Interviewer: The target is an Lrp/AsnC family transcriptional regulator from Alphaproteobacteria.

Target sequence: MLKDDERTLLAALQRDGRLSIQELAERVHMSASTCWRKIRALEERGVITGYAALVDPEKVGLMEAVFVHVRLEKHVRMNTERFMEVVLSRPEVQECYATTGDEDYVLKVLASDMRAYRRFLEDVLMQMPYIDHIRSNVVLRTIKRDPVIAPEIMPAAAAS

Starting minibinder: SAEALRNLIKFVMVAEIKATIAIYDAKRKIEKLRKKSEEGGDDKGDEIEKLEKIKEALVEIRKGLNELIKLLEPFLKKMEKKEKKQ

A model of the two together, with the target as the first chain:
Amino acid sequence: MLKDDERTLLAALQRDGRLSIQELAERVHMSASTCWRKIRALEERGVITGYAALVDPEKVGLMEAVFVHVRLEKHVRMNTERFMEVVLSRPEVQECYATTGDEDYVLKVLASDMRAYRRFLEDVLMQMPYIDHIRSNVVLRTIKRDPVIAPEIMPAAAAS
Amino acid sequence: SAEALRNLIKFVMVAEIKATIAIYDAKRKIEKLRKKSEEGGDDKGDEIEKLEKIKEALVEIRKGLNELIKLLEPFLKKMEKKEKKQ
């Protein structure tokens, strides 16, 4: 579980990962040396997994997002492995999760336009004979897409 | 407006995708029924025939949706050019 100062540090870093140690320390009211040690500890613990630029898909020409729900035939265990290999190989697939419910997986697919998605559907998904059912939910408008894991929802550390 | 026409074309493309998925589902159900008929001896011919007719109707609907997209796209391009000049 994370301490209050670790939560504050993660919130600031998630908002601007290009902050210098001095800028970050000033923002979160720590000394630079303390801030550096805590960041290193979070990295070593795997709490911070990396740093990356955030990109707006529309500004790079990826105008469509589609949530694709897939159910596999249940009779062959190898089909799960084959499905996952295909999904992992395709850069159009930004996210894939195994979920509860009537479908087995949900994918987030990015495409330049609906024709590109249509080709992905036909050329990739429909070529897998072990897919029993496909359902596409096209994103009409993005209301919220916040990469920040908010400290307010993290479980509290034990009182000391 | 160009935004309204763009939204209409997108909805037609979504409908085309739904028709495509329904055609795919019908094909797979027909395949499964043919396999059961061959293996079990049960006659599934009536159900297969109904599914074939539904599939054919969906193919025609999809064809019409694609024709509508072809008709609408030039108007959108014209409207987008006009709005950029203003």

Designer: Every structure and every effect on binding here is a computer prediction, not a measurement.

Interviewer: The first step makes two changes in the binder's first helix, M13L and R28E. What happens?

Designer: Predicted affinity falls. In the starting design, our template, M13 rests against target M114, while R28 forms a salt bridge with target E73 and hydrogen bonds to the backbone of target P129 and I131. The variant has no reliable placement on the target. A glutamate near target E73 and D132 may be repelled, but I can't separate that from the effect of M13L.

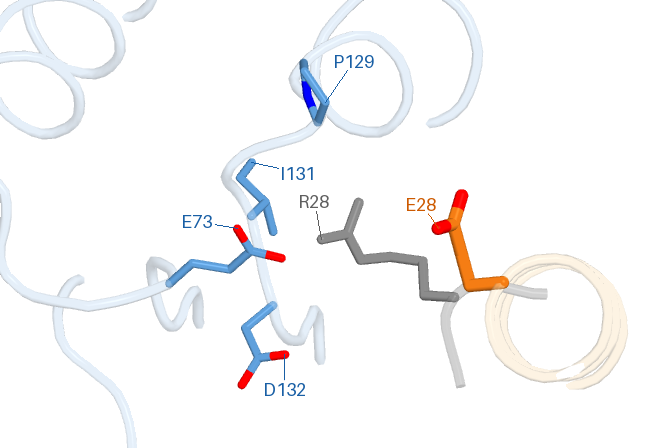
R28E is shown with the old side chain in gray, the new one in orange, and target E73, P129, I131 and D132 in blue. Here and below, any dashes link polar atoms that lie close in one sampled model; the description keeps to bonds found in a majority of the models.

Interviewer: What about K10V with I21T, in the same helix?

Designer: The pair is expected to reduce affinity. Binder K10 pairs with target E64 and hydrogen bonds to the backbone of target V139, and binder I21 sits against target L121 and I134. Valine can make neither of those polar bonds, and threonine is smaller and more polar than isoleucine. Either loss could explain why no dependable bound structure emerges.

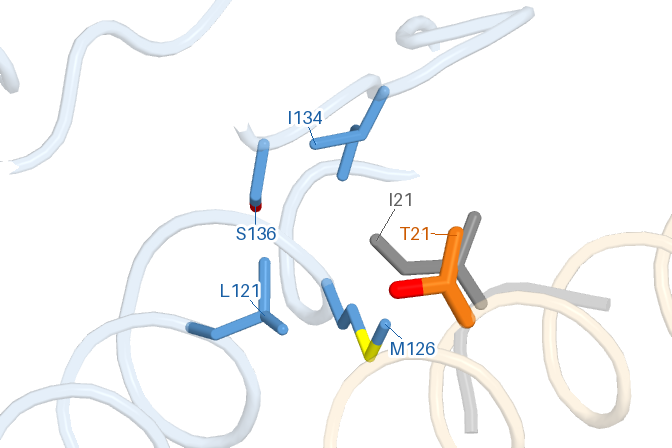
I21T is shown with target L121, M126, I134 and S136.

Interviewer: And R28N by itself?

Designer: Predicted binding is essentially unchanged, so the template keeps R28. The shorter asparagine gives up the salt bridge and backbone hydrogen bonds, and only grazes target I131. That suggests the arginine's contacts are dispensable in this template, and that losing them doesn't by itself explain the first step.

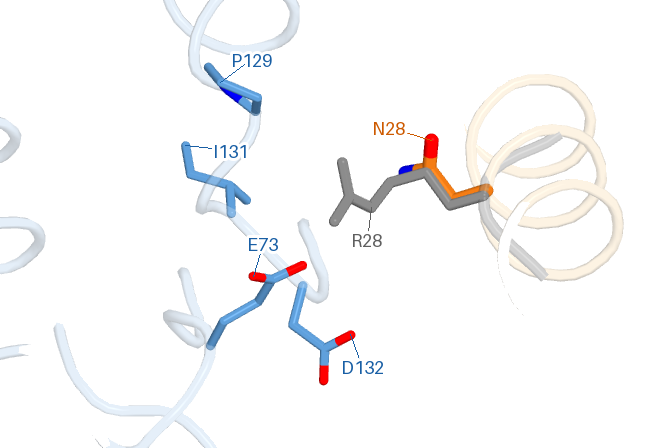
R28N is shown with target E73, P129, I131 and D132.

Interviewer: How does E16A do together with R28V?

Designer: It underperforms in silico. Binder E16, on the first helix, lies against target R118 and forms a salt bridge that alanine cannot make. Since position 28 tolerates asparagine, E16A is a reasonable suspect. But valine is also a poor helix former, and the variant's placement is too uncertain to tell which matters.

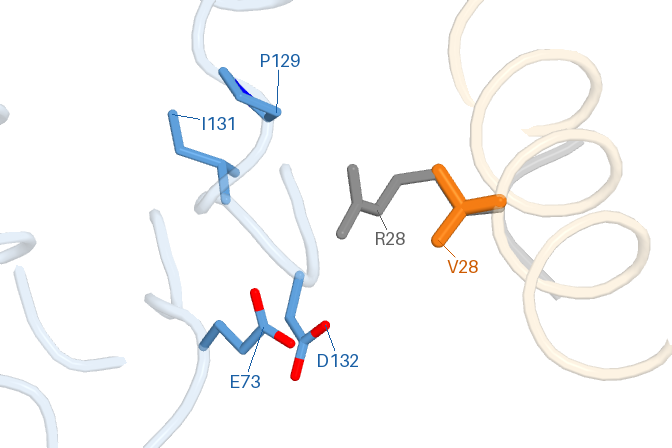
R28V is shown with target E73, P129, I131 and D132.

Interviewer: What does D25P do?

Designer: Predicted binding is reduced. Binder D25 only brushes target D132 and H133, so there is little contact to lose, yet the complex is no longer modelled with confidence. Proline lacks the backbone NH that a helix needs for its hydrogen bonds, so it probably distorts the first helix, which carries most of the interface.

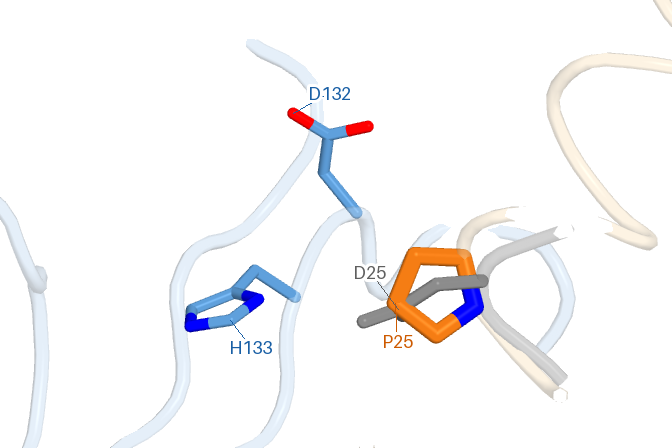
D25P is laid onto the template's pose, beside target D132 and H133.

Interviewer: The next step combines E16Y and K32E.

Designer: Affinity is predicted to drop. Two salt bridges are at stake, from binder E16 to target R118 and from binder K32, further along the first helix, to target D132. Tyrosine removes the first charge and glutamate reverses the second. No trustworthy pose results, and either change could be responsible.

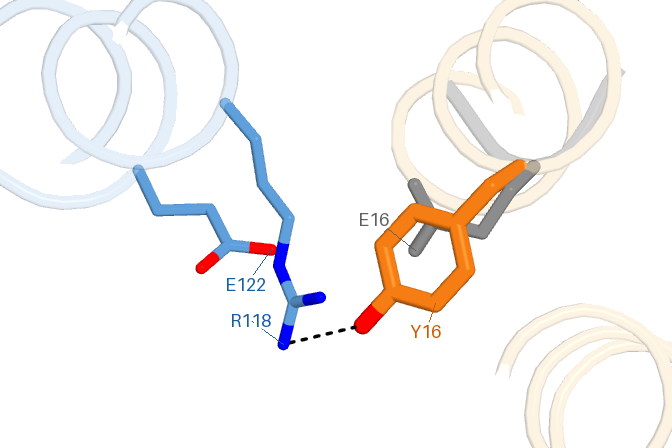
E16Y is shown with target R118 and E122.

Interviewer: What about E16K alone?

Designer: That change is expected to reduce affinity, and here the effect belongs to one position. Lysine puts a positive charge where glutamate pairs with target R118, and the binder finds no convincing position on the target. The likely reason is the lost attraction, perhaps with repulsion added.

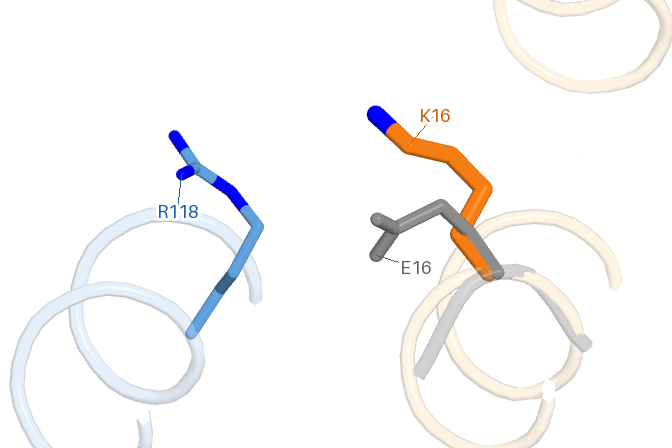
E16K is shown with target R118.

Interviewer: And K10M with K44N?

Designer: The variant underperforms the template in silico. Binder K44 is in a loop with no consistent target contact, so suspicion falls on K10M, though it isn't isolated. Methionine has much of lysine's length but no charge to offer target E64. The bound geometry is too doubtful to show what it does instead.

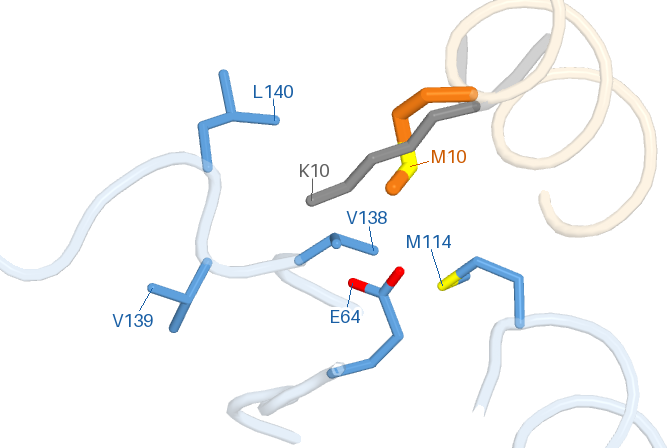
K10M is shown with target E64, M114, V138, V139 and L140.

Interviewer: How do E16Q and K32L fare?

Designer: Predicted affinity falls, again without a reliable complex. Glutamine keeps roughly the shape of glutamate but cannot form a salt bridge with target R118, and leucine cannot form one with target D132. This fits a need for negative charge at binder position 16, although K32L may contribute.

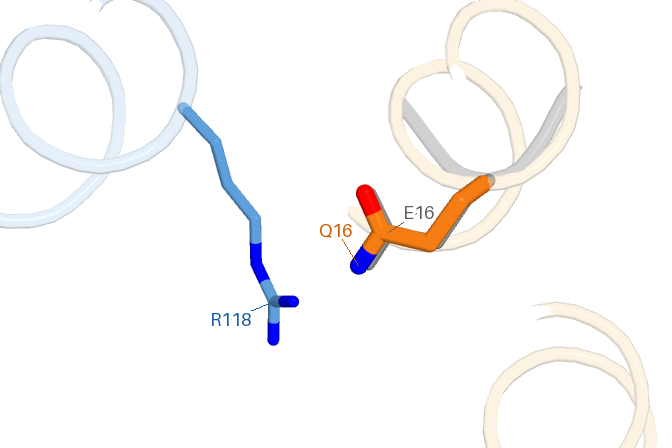
E16Q is shown with target R118.

Interviewer: Next is I21P, with E73D in the binder's second helix.

Designer: Together they are expected to reduce affinity. Proline removes the isoleucine that covers target L121 and I134, and it may kink the first helix. Binder E73 forms a salt bridge with target R115, which the shorter aspartate might struggle to reach. With no settled pose for the variant, both explanations remain inferences.

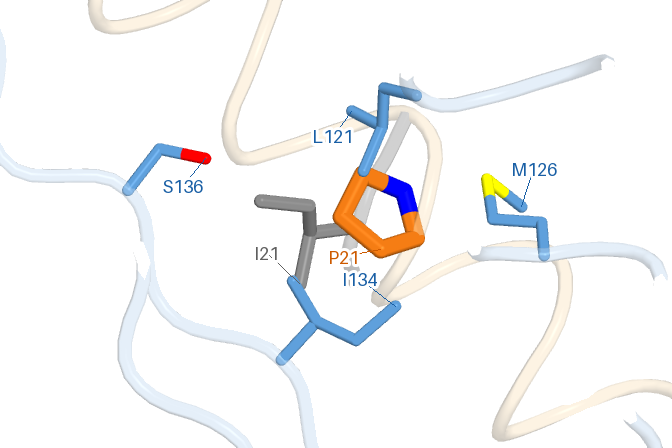
I21P is shown with target L121, M126, I134 and S136.

Interviewer: What does I17L do in the first helix?

Designer: Predicted binding stays about level. Isoleucine contacts target Y117, and leucine touches both Y117 and L121. Elsewhere, binder T20 gains contact with target E122, while binder I21 loses target I134. The gains and the loss may cancel, and the template is still the starting design.

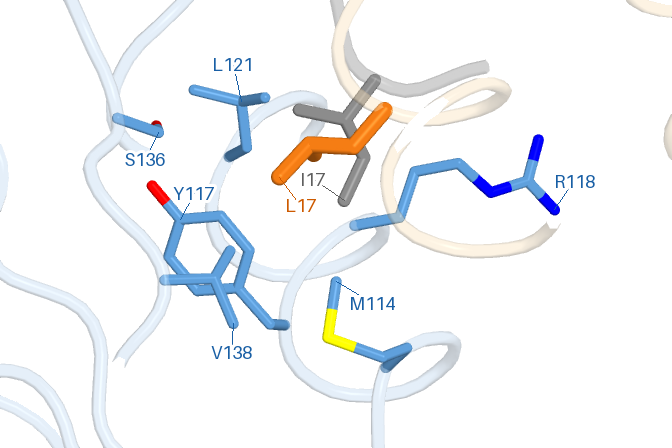
I17L is shown with target residues including Y117, R118 and L121.

Interviewer: And V14I, a turn earlier?

Designer: Predicted affinity rises, and I14 goes into the template. Both side chains rest on target V138, so the contacts alone don't explain the gain. Isoleucine's extra carbon may fill this hydrophobic spot more fully, and it also suits a helix better than valine does.

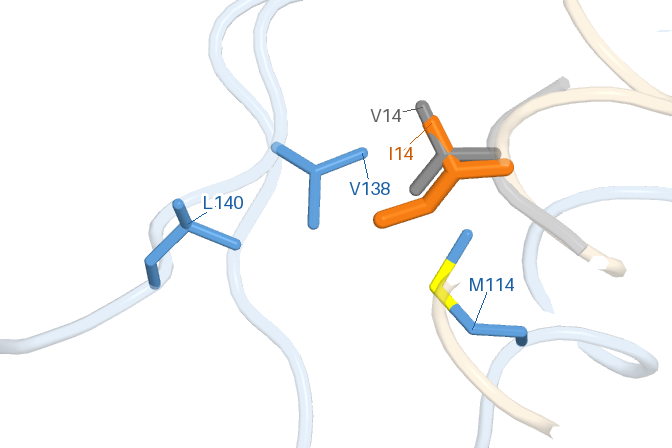
V14I is shown with target M114, V138 and L140.

Interviewer: On that template, what comes of M13Q and D25N?

Designer: Predicted binding is greatly improved, and both changes are carried forward. Binder Q13 lies against target M114, as the methionine does. Where D25 only skims target H133, N25 packs against it, hydrogen bonds to it, and also bonds to the backbone of target I134. Binder R28 gains contact with target D132 as well.

Asparagine's amide can donate hydrogen bonds, which a charged aspartate cannot, and the swap removes a negative charge near target D132. That makes D25N a plausible source of the gain, but neither change appears alone, so the credit goes to the pair.

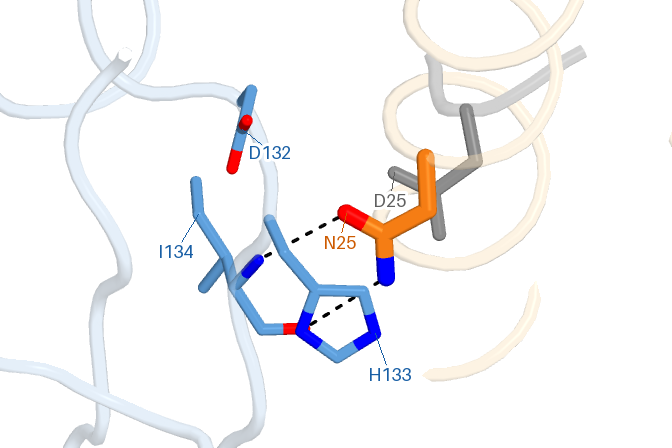
D25N is shown with target D132, H133 and I134.

Interviewer: What happens when I17L is applied to this template?

Designer: Here it underperforms in silico, so I17 stays. The isoleucine now contacts target Y117 and R118, whereas leucine keeps only Y117, and binder K10 loses its contact with target M114. The present interface may depend more on isoleucine's shape. A change that is neutral in one template need not be neutral in another.

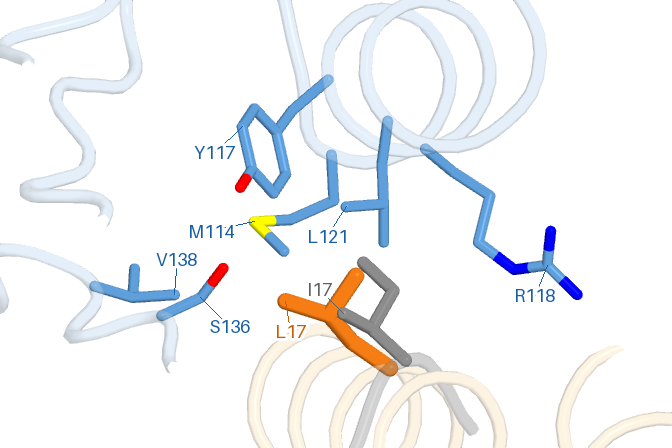
I17L is shown with target residues including M114, Y117 and R118.

Interviewer: What about F11R?

Designer: There is no real shift in predicted affinity, and the template keeps F11. Although position 11 is on the binder's first helix, neither phenylalanine nor arginine makes lasting contact with the target, which is probably why such different side chains are tolerated.

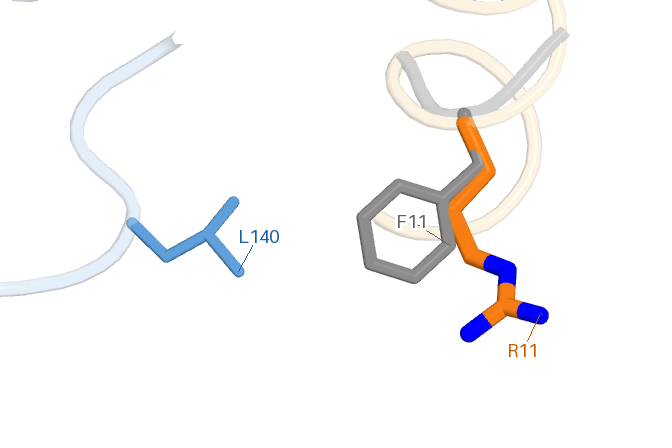
F11R is shown with target L140.

Interviewer: And Y24F, further along that helix?

Designer: It is expected to enhance affinity, and F24 joins the template. Tyrosine lies against target M126 and I134 and hydrogen bonds to the backbone of target M128 and I131. Phenylalanine gives up those bonds, keeps the packing and extends it to I131. Meanwhile, binder R28 picks up a hydrogen bond to the backbone of target M128. My inference is that the hydroxyl's bonds don't repay the cost of taking it out of water, especially when arginine can serve the same backbone.

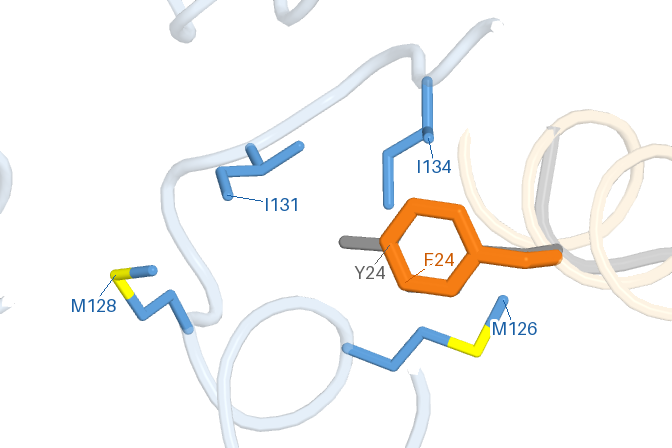
Y24F is shown with target M126, M128, I131 and I134.

Interviewer: How does E16R with I21L compare?

Designer: Predicted affinity falls, and neither change is kept. Binder R16 still touches target R118, but like charges now meet in place of the salt bridge. Binder T20 loses its hydrogen bond and packing with R118, although binder R62 also stops crowding that positive charge. Binder L21 retains target L121 and I134 and adds R135 and S136. Given E16K, the charge reversal is the likelier cause, but extra contacts don't prove the leucine harmless.

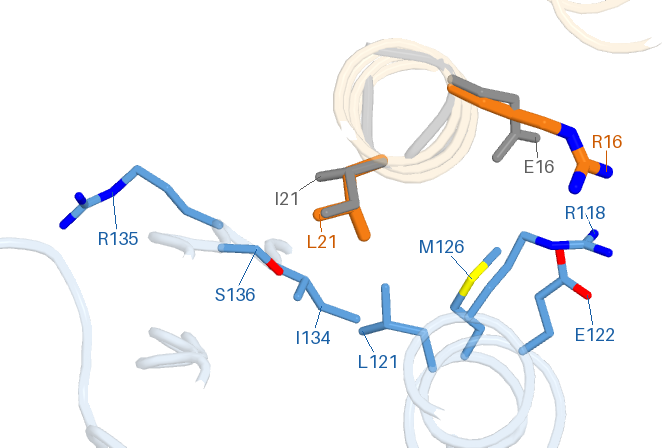
I21L and E16R are shown with target residues including R118, L121, I134, R135 and S136.

Interviewer: What does I61T do in the second helix?

Designer: Predicted binding is about the same, so I61 remains. Neither side chain engages the target in any consistent way. Binder R28 loses its hydrogen bond to the backbone of target M128, which suggests that this bond is not the main reason for the gain with Y24F.

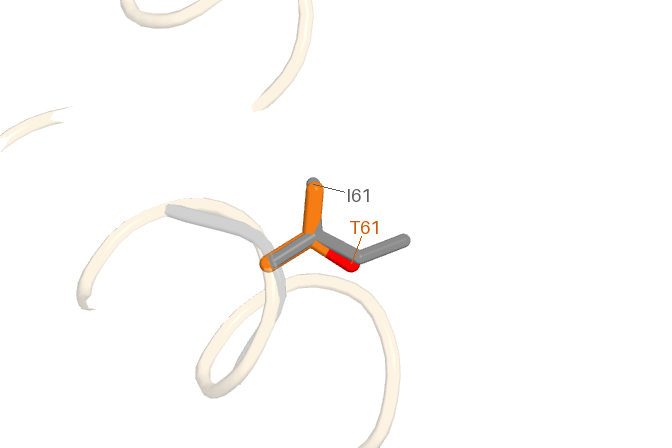
I61T is shown with no target residue close enough to be drawn.

Interviewer: Which design comes out best overall?

Designer: The one carrying M13Q, V14I, Y24F and D25N. It far outperforms the starting design in silico, and its interface is predicted with confidence.

Its sequence is: SAEALRNLIKFVQIAEIKATIAIFNAKRKIEKLRKKSEEGGDDKGDEIEKLEKIKEALVEIRKGLNELIKLLEPFLKKMEKKEKKQ

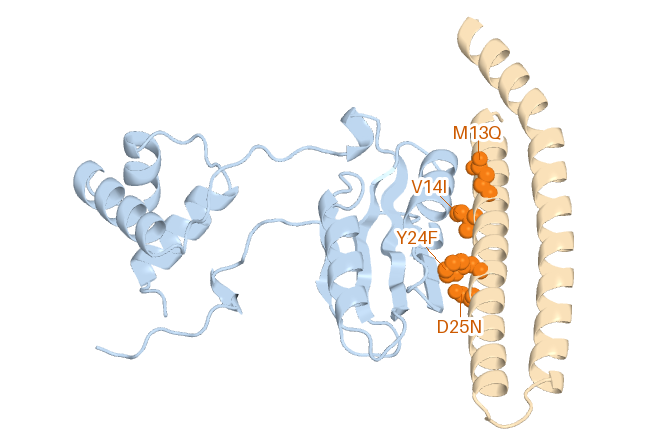
The whole final complex is shown with the target in pale blue, the binder in pale orange, and the side chains that differ from the start as orange spheres.

Interviewer: So what does this target want from a binder?

Designer: The predictions favor an unbroken helix with a hydrophobic stripe. Binder I14 meets target M114 and V138, I17 meets target Y117 and R118, I21 meets target L121 and I134, and F24 meets target M126, I131 and I134. Isoleucine is preferred to valine at 14 and matches or beats leucine at 17, while phenylalanine is preferred to tyrosine at 24.

Around that stripe, they favor matched polar partners. The clearest is a negative charge at binder position 16 facing target R118, which also hydrogen bonds to binder T20. Binder K10 pairs with target E64 and binder E73 with target R115, though neither is changed in isolation. Binder Q13 and N25 are favored as a pair, with the asparagine bonding to the target strand at H133 and I134. Binder R28 reaches the backbone of a target loop, but asparagine does about as well in the starting design, and binder positions 11 and 61 tolerate the changes tried.

The predictions argue against a positive charge at binder position 16 and against proline within the binding helix. With less certainty, because those changes come in pairs, they also disfavor removing the charge from binder position 10 or 16, or putting a small polar side chain at 21.